Engineer: What is the target, and where does the binder sit?

Analyst: It is an aspartyl protease from Leptospiraceae. A helical minibinder of 94 residues lies across several charged strands, a partly nonpolar helix and the target's hydrophobic C-terminal end. All structures and binding outcomes here are computed predictions, not experimental measurements.

Engineer: The target sequence is: MGKIMQAAQVINYADTLAQKKLAELTVDFLVDTGAAMLCMPIDLIEKLGLTERSRREVITANGKVQRRVFSPVRIIVNDRDADMNVMELPIGTPPQMGYLVLETLDLYPDPKNQRLTGNPAHDGKMVVDLL

The starting binder, our first baseline, is: SKREKKEKIRLLIHLLGEEVHKVPGITEEEMYNILKKYALEIIDVFGIDKKKGEKLFEEHAKEVDIPEGIKKQPEDFAQLFMVRFTRKLIKKYN

Predicted starting complex, target first:
Amino acid sequence: MGKIMQAAQVINYADTLAQKKLAELTVDFLVDTGAAMLCMPIDLIEKLGLTERSRREVITANGKVQRRVFSPVRIIVNDRDADMNVMELPIGTPPQMGYLVLETLDLYPDPKNQRLTGNPAHDGKMVVDLL
Amino acid sequence: SKREKKEKIRLLIHLLGEEVHKVPGITEEEMYNILKKYALEIIDVFGIDKKKGEKLFEEHAKEVDIPEGIKKQPEDFAQLFMVRFTRKLIKKYN
């Protein structure tokens, strides 16, 4: 099964900017359905100006670690968008797009063709434009 | 408006996650009650009949199949549960 990389725009819509100068990046995400959240290395989180909201313990190969969870970005994949909190990753770790992001965007991995597609259960169409 | 409903749903799912996070060692009963509270809010946002929406919530709660690794993070479980419920609600009544 092939690795899936998905480019997406991420935008900080926080009120700290007058909405005219929103911080934004285009990020190439590794699709990882073993993870739930949208995850980004801390240097990208800092560039976006996101703020810490909570912390959560996660289990890694090296044991339990604490990861900060940051204020949401609007993530845009083609014609679909969603608001997602961001969990931090160490610098140098590839950004990751988890299953909650896919479910919210109604996207389905196609590992054979190394891409994301529309949900086959909906004939490839996004059922919920309101998420 | 459609955009206003979208923003309200996004806020409700976010607040759901925060509320679940505040309950260490959350029990199944506590989780069910929190999920139902937020589901009722979402049903109301769409103006769907409360009894019809509650019936769908009960059916969703019985059939939802969320991986065990995800269930270990109650916030992730709750948010995924609600994303799926909302999608079912819109598909059936919208």

What happens with His21Phe/Val83Phe?

Analyst: Binder His21 grazes target Ser54 and Arg55, and binder Val83 rests against target Glu103. The pair ranks lower, with no reliable placement on the target. A ring at 83 may crowd the target helix, but neither substitution is isolated.

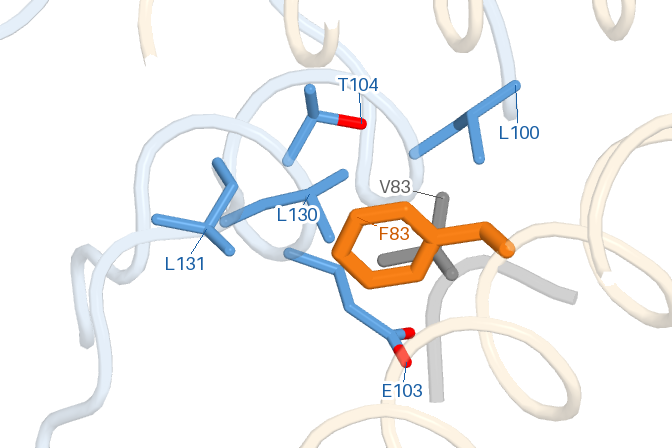
Val83Phe near target Glu103 and Thr104, with the old side chain gray, the new one orange and target residues blue. In every panel, a dashed line is a polar contact in that particular model; the text goes by what most predictions agree on, which may be fewer bonds.

Engineer: And Glu7Phe/Asp76Glu?

Analyst: Binder Glu7 and Asp76 form salt bridges with target Arg74 and Arg56, respectively. This also ranks lower, and its pose is uncertain. Removing one acid or lengthening the other could be responsible.

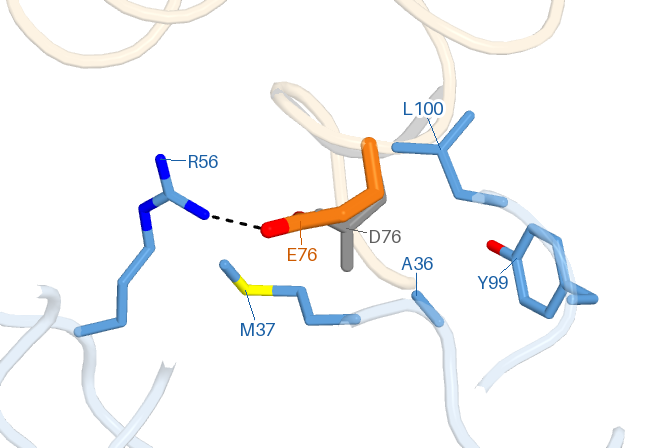
Asp76Glu near target Ala36 and Arg56.

Engineer: What about Phe46Val/Arg87Lys?

Analyst: Phe46, in binder helix 2, touches target Leu130. Arg87, in helix 5, touches target Val128 and hydrogen-bonds to the backbone of Glu103 and Thr104. The variant ranks far higher and becomes the baseline. Val46 meets target Leu131, while Lys87 forms salt bridges with target Glu103 and Asp106. Less bulk beside the target's tail and better charge pairing may both contribute.

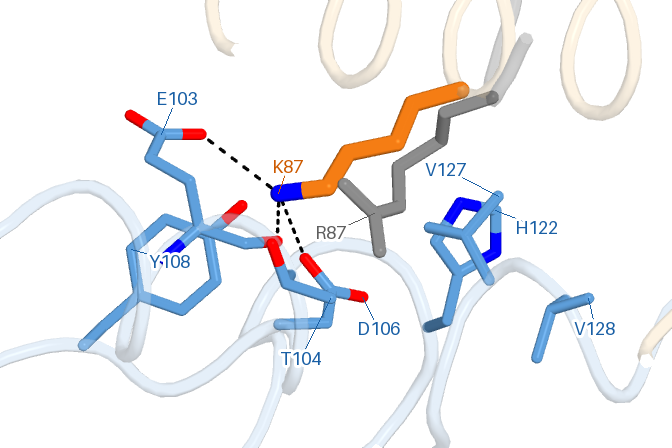
Arg87Lys near target Glu103, Asp106 and Val127.

Engineer: How does Lys87Arg/Lys91Ile compare?

Analyst: Binder Lys87 holds those bridges, and Lys91 lies against target His122 and Val127. The pair ranks lower. Arg87 keeps only the Asp106 bridge, and Ile91 touches only Val127. Either substitution might fit less well.

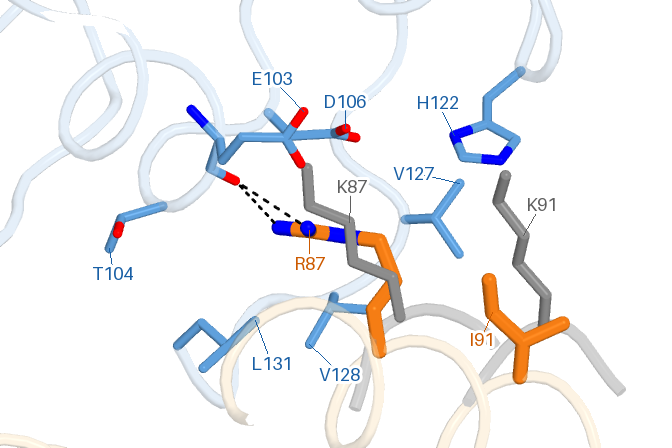
Lys87Arg/Lys91Ile near target Glu103, Asp106, His122 and Val127.

Engineer: What does His14Leu do?

Analyst: His14, in binder helix 1, only brushes target Pro72 and Asn85. Leucine ranks higher and is carried forward. It nestles against target Pro72, Asp83 and Met84, probably burying nonpolar surface that the more polar histidine leaves poorly covered.

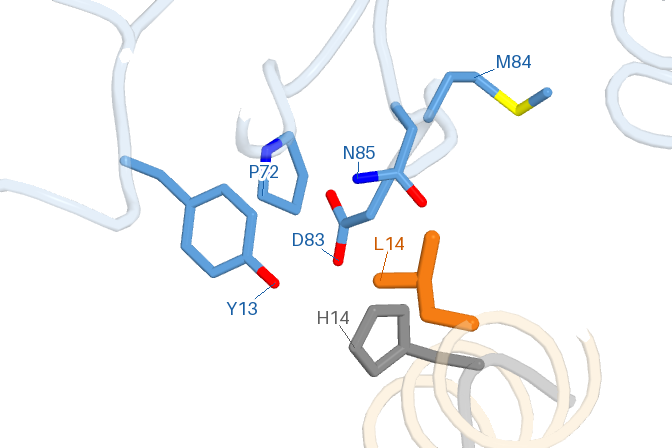
His14Leu near target Pro72, Asp83 and Met84.

Engineer: And Lys87Arg alone?

Analyst: Binder Lys87 still pairs with target Glu103 and Asp106. The rank barely moves, so lysine stays. Arginine loses the bridges but bonds to the target backbone at Glu103 and Thr104. That tolerance hints that Phe46Val and Lys91Ile matter more in their respective pairs, although the baselines differ.

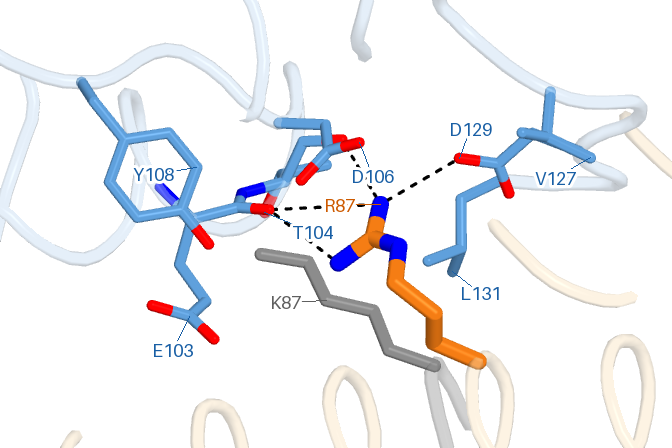
Lys87Arg near target Glu103, Thr104 and Asp106.

Engineer: What about Lys91Arg?

Analyst: Binder Lys91 now touches only target His122. Arginine ranks about level and is not kept. It shifts to target Val127, apparently an even trade.

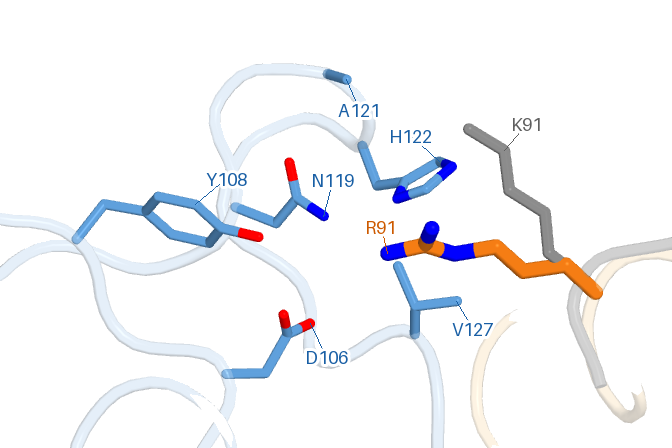
Lys91Arg near target His122 and Val127.

Engineer: How does Ile90Lys fare?

Analyst: Binder Ile90 sits among target Val127, Val128, Leu130 and Leu131. The ranking is essentially unchanged, and isoleucine remains. Lysine touches Leu130 and hydrogen-bonds to the target backbone at Asp129 and Leu130, which may offset the lost nonpolar packing.

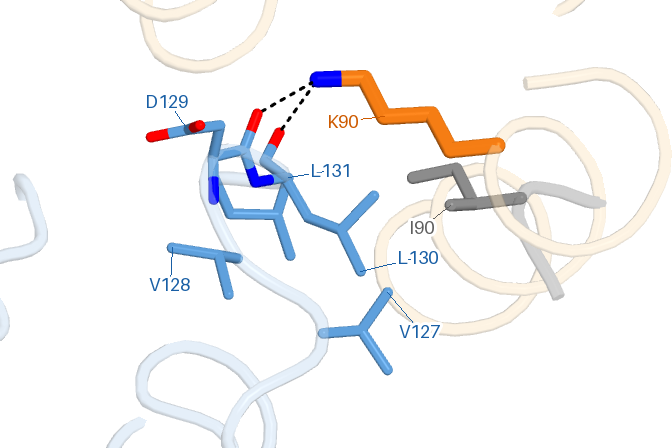
Ile90Lys near target Asp129, Leu130 and Leu131.

Engineer: What comes of the trial with Arg10Met/Lys91Leu?

Analyst: Binder Arg10 bridges to target Asp81 and Asp83 but lies near the positive Arg74; binder Lys91 touches target His122. This pair ranks higher, giving a new baseline. Met10 fits against target Ala82, Asp83 and Thr104, Leu91 spans target His122 and Val127, and binder Lys6 picks up a bond to the Asp81 backbone. Reduced repulsion or added nonpolar contact could explain it, but the credit cannot be divided.

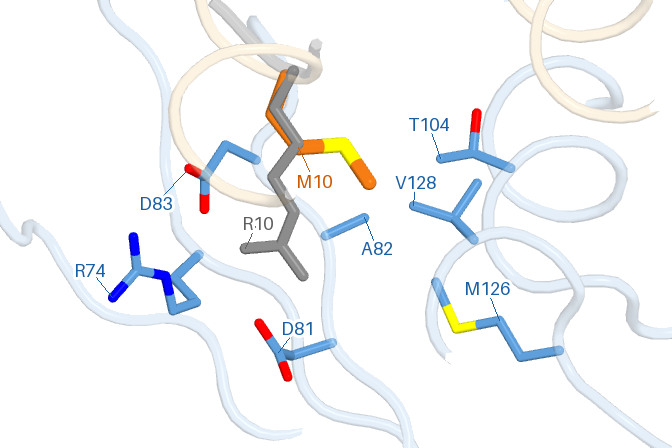
Arg10Met near target Arg74, Ala82, Asp83 and Thr104.

Engineer: And Val83Glu?

Analyst: Binder Val83 still rests on target Glu103. Glutamate ranks far lower, and no dependable pose emerges. Forcing one acid against another in a sheltered spot is the likely cost.

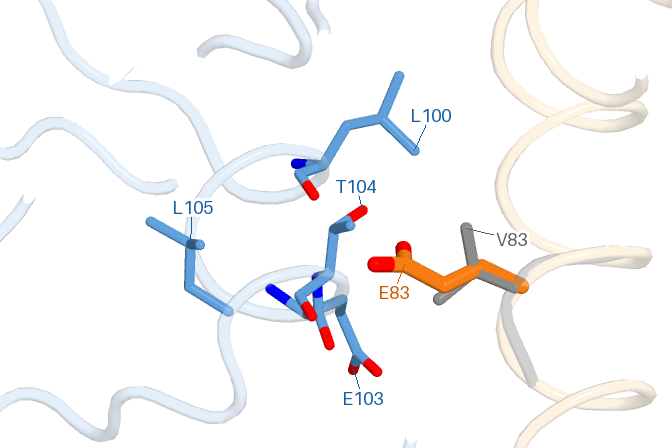
Val83Glu overlaid on the baseline pose, near target Leu100, Glu103 and Thr104.

Engineer: What about Glu7Asp/Glu75Asp?

Analyst: Binder Glu7 pairs with target Arg74, and binder Glu75 leans on target Arg56. The shorter acids rank about the same and are set aside. Asp7 keeps its bridge but sits near target Asp83, while Asp75 gains a bridge to Arg56. The effects may be small or may cancel.

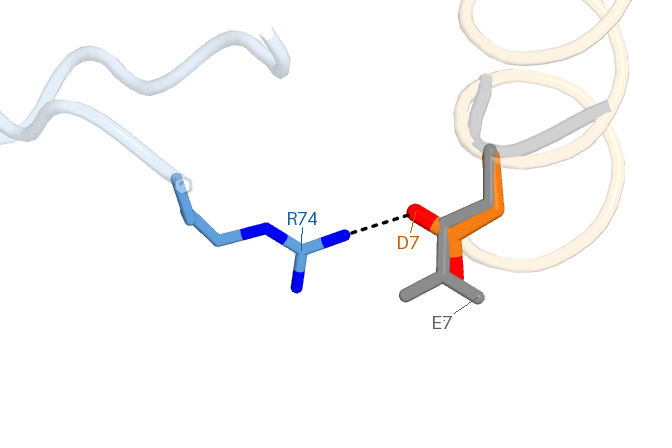
Glu7Asp beside target Arg74.

Engineer: And Lys5Arg/Glu75Asp?

Analyst: Binder Lys5 hardly reaches target Leu131, and Glu75 again starts against target Arg56. This ranks level, so the baseline holds. Arg5 contacts Leu131 and Asp75 bridges to Arg56, perhaps in places too exposed to add much.

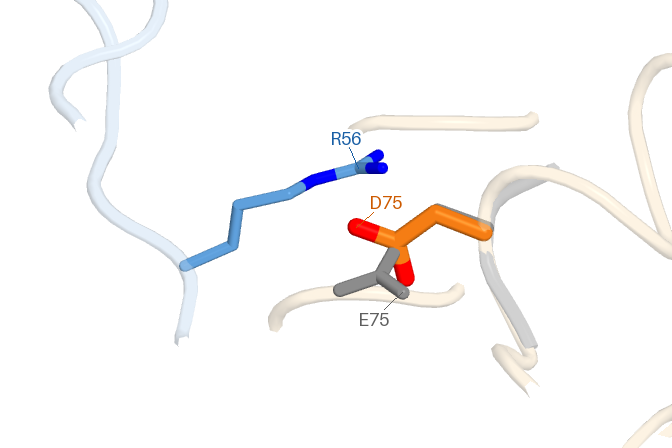
Glu75Asp beside target Arg56.

Engineer: How does Glu7Gln/His21Gln do?

Analyst: Binder Glu7 has its bridge to target Arg74, while binder His21 touches target Ser54 and bonds to the Arg55 backbone. The rank holds steady, and neither substitution is kept. Both the bridge and that bond disappear, suggesting they are dispensable, though a new bond from binder Gln73 to the target Glu57 backbone may compensate.

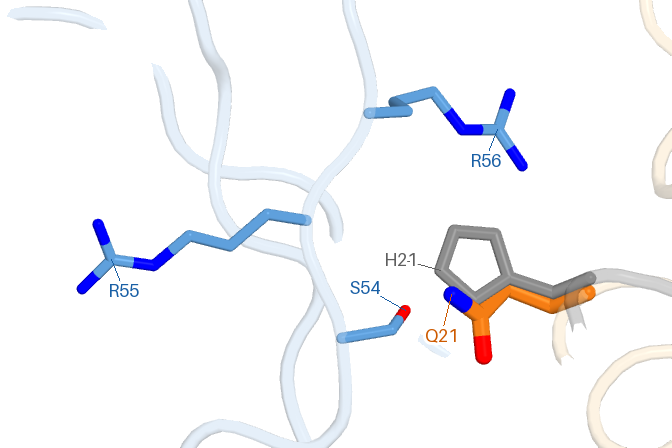
His21Gln near target Ser54 and Arg55.

Engineer: What does Asp76Asn change?

Analyst: Binder Asp76 touches target Ala36 and Leu100 and bridges to Arg56. The amide ranks alongside the acid, which stays. Asn76 preserves the packing and hydrogen-bonds to Arg56, so shape and polarity may count for more than charge.

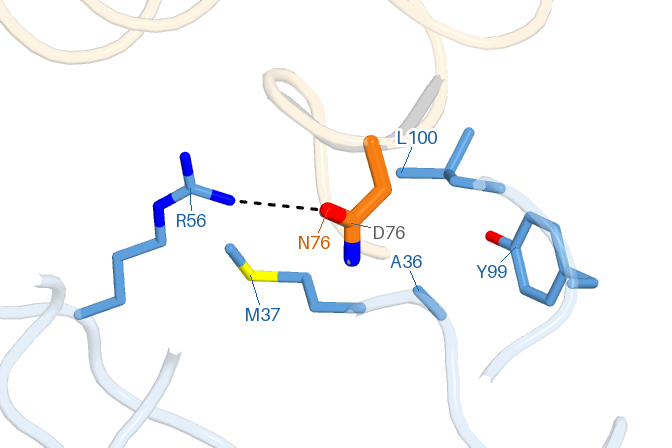
Asp76Asn near target Ala36, Arg56 and Leu100.

Engineer: And Asp76Tyr/Ile90Phe?

Analyst: Binder Asp76 starts with those same partners, and Ile90 with target Val127, Leu130 and Leu131. Together the rings rank lower. Tyr76 gives up target Arg56 and Leu100 while reaching Met37, and Phe90 exchanges target Leu130 for Val128. Extra bulk at either position may disturb the fit.

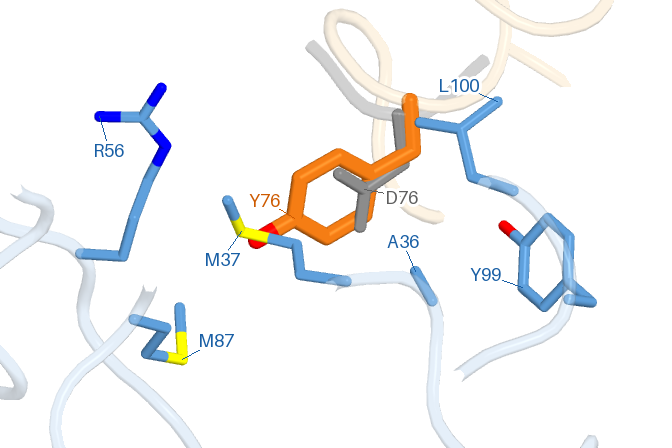
Asp76Tyr near target Ala36, Met37 and Arg56.

Engineer: What about His21Tyr?

Analyst: Binder His21 meets target Ser54 and the Arg55 backbone. The two variants roughly tie, and histidine stays. Tyrosine retains both contacts, so a larger ring seems tolerable here. That points tentatively to Val83Phe as the trouble in the first trial.

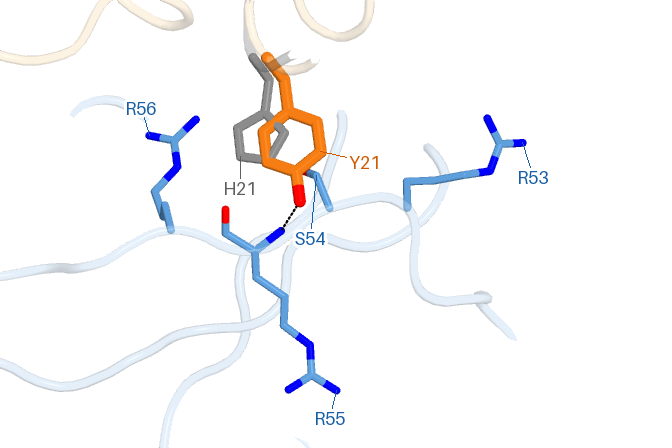
His21Tyr near target Ser54 and Arg55.

Engineer: How does Met10Gln/Glu75Asp compare?

Analyst: Binder Met10 lies on target Ala82, Asp83 and Thr104, and Glu75 on target Arg56. There is no real change in rank, and the baseline stands. Gln10 trades some packing for a bond to the Asp83 backbone, and Asp75 again bridges to Arg56. Position 10 apparently accepts a neutral polar side chain too.

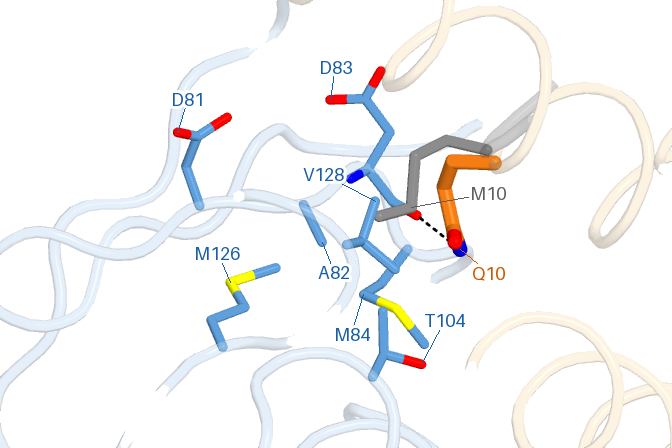
Met10Gln near target Ala82, Asp83 and Thr104.

Engineer: Which design is best overall?

Analyst: The one carrying Arg10Met/His14Leu/Phe46Val/Arg87Lys/Lys91Leu. It ranks far higher than the start and has a confidently predicted interface.

Its sequence is: SKREKKEKIMLLILLLGEEVHKVPGITEEEMYNILKKYALEIIDVVGIDKKKGEKLFEEHAKEVDIPEGIKKQPEDFAQLFMVRFTKKLILKYN

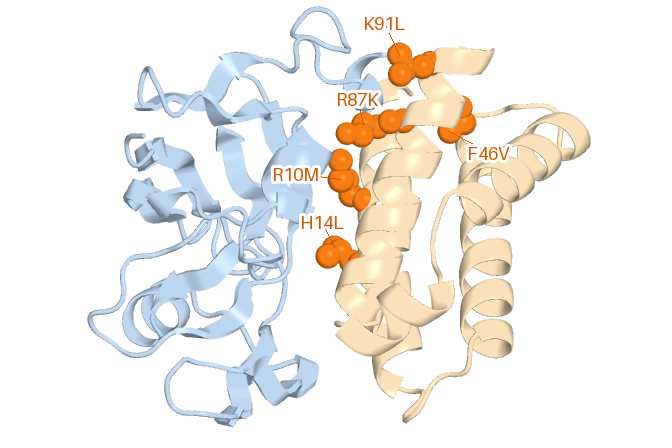
The final complex, with the target pale blue, the binder pale orange and side chains that differ from the start as orange spheres.

Engineer: So what does this target want from a binder?

Analyst: The predictions favor modestly sized nonpolar side chains bordered by complementary charges. On binder helix 1, leucine at 14, against target Pro72 and Met84, has the clearest individual support. Methionine or glutamine suits 10, with Lys6 pairing with target Asp81 and Asp129.

Around the target's C-terminal stretch, the favored binder has Val46, Ile90 and Leu91, although the gains at 46 and 91 come from paired substitutions and 90 also accepts lysine. On helix 5, binder Leu80 and Val83 cover the target helix, Arg84 pairs with target Glu103, 87 takes lysine or arginine, and 76 takes aspartate or asparagine.

Above all, the predictions argue against an acid at binder position 83. With less certainty, they disfavor a ring there, larger side chains at 76, phenylalanine at 7 or 90, and isoleucine at 91. Mild substitutions at 5, 7, 21 and 75 leave predicted binding about the same, even when they add a salt bridge.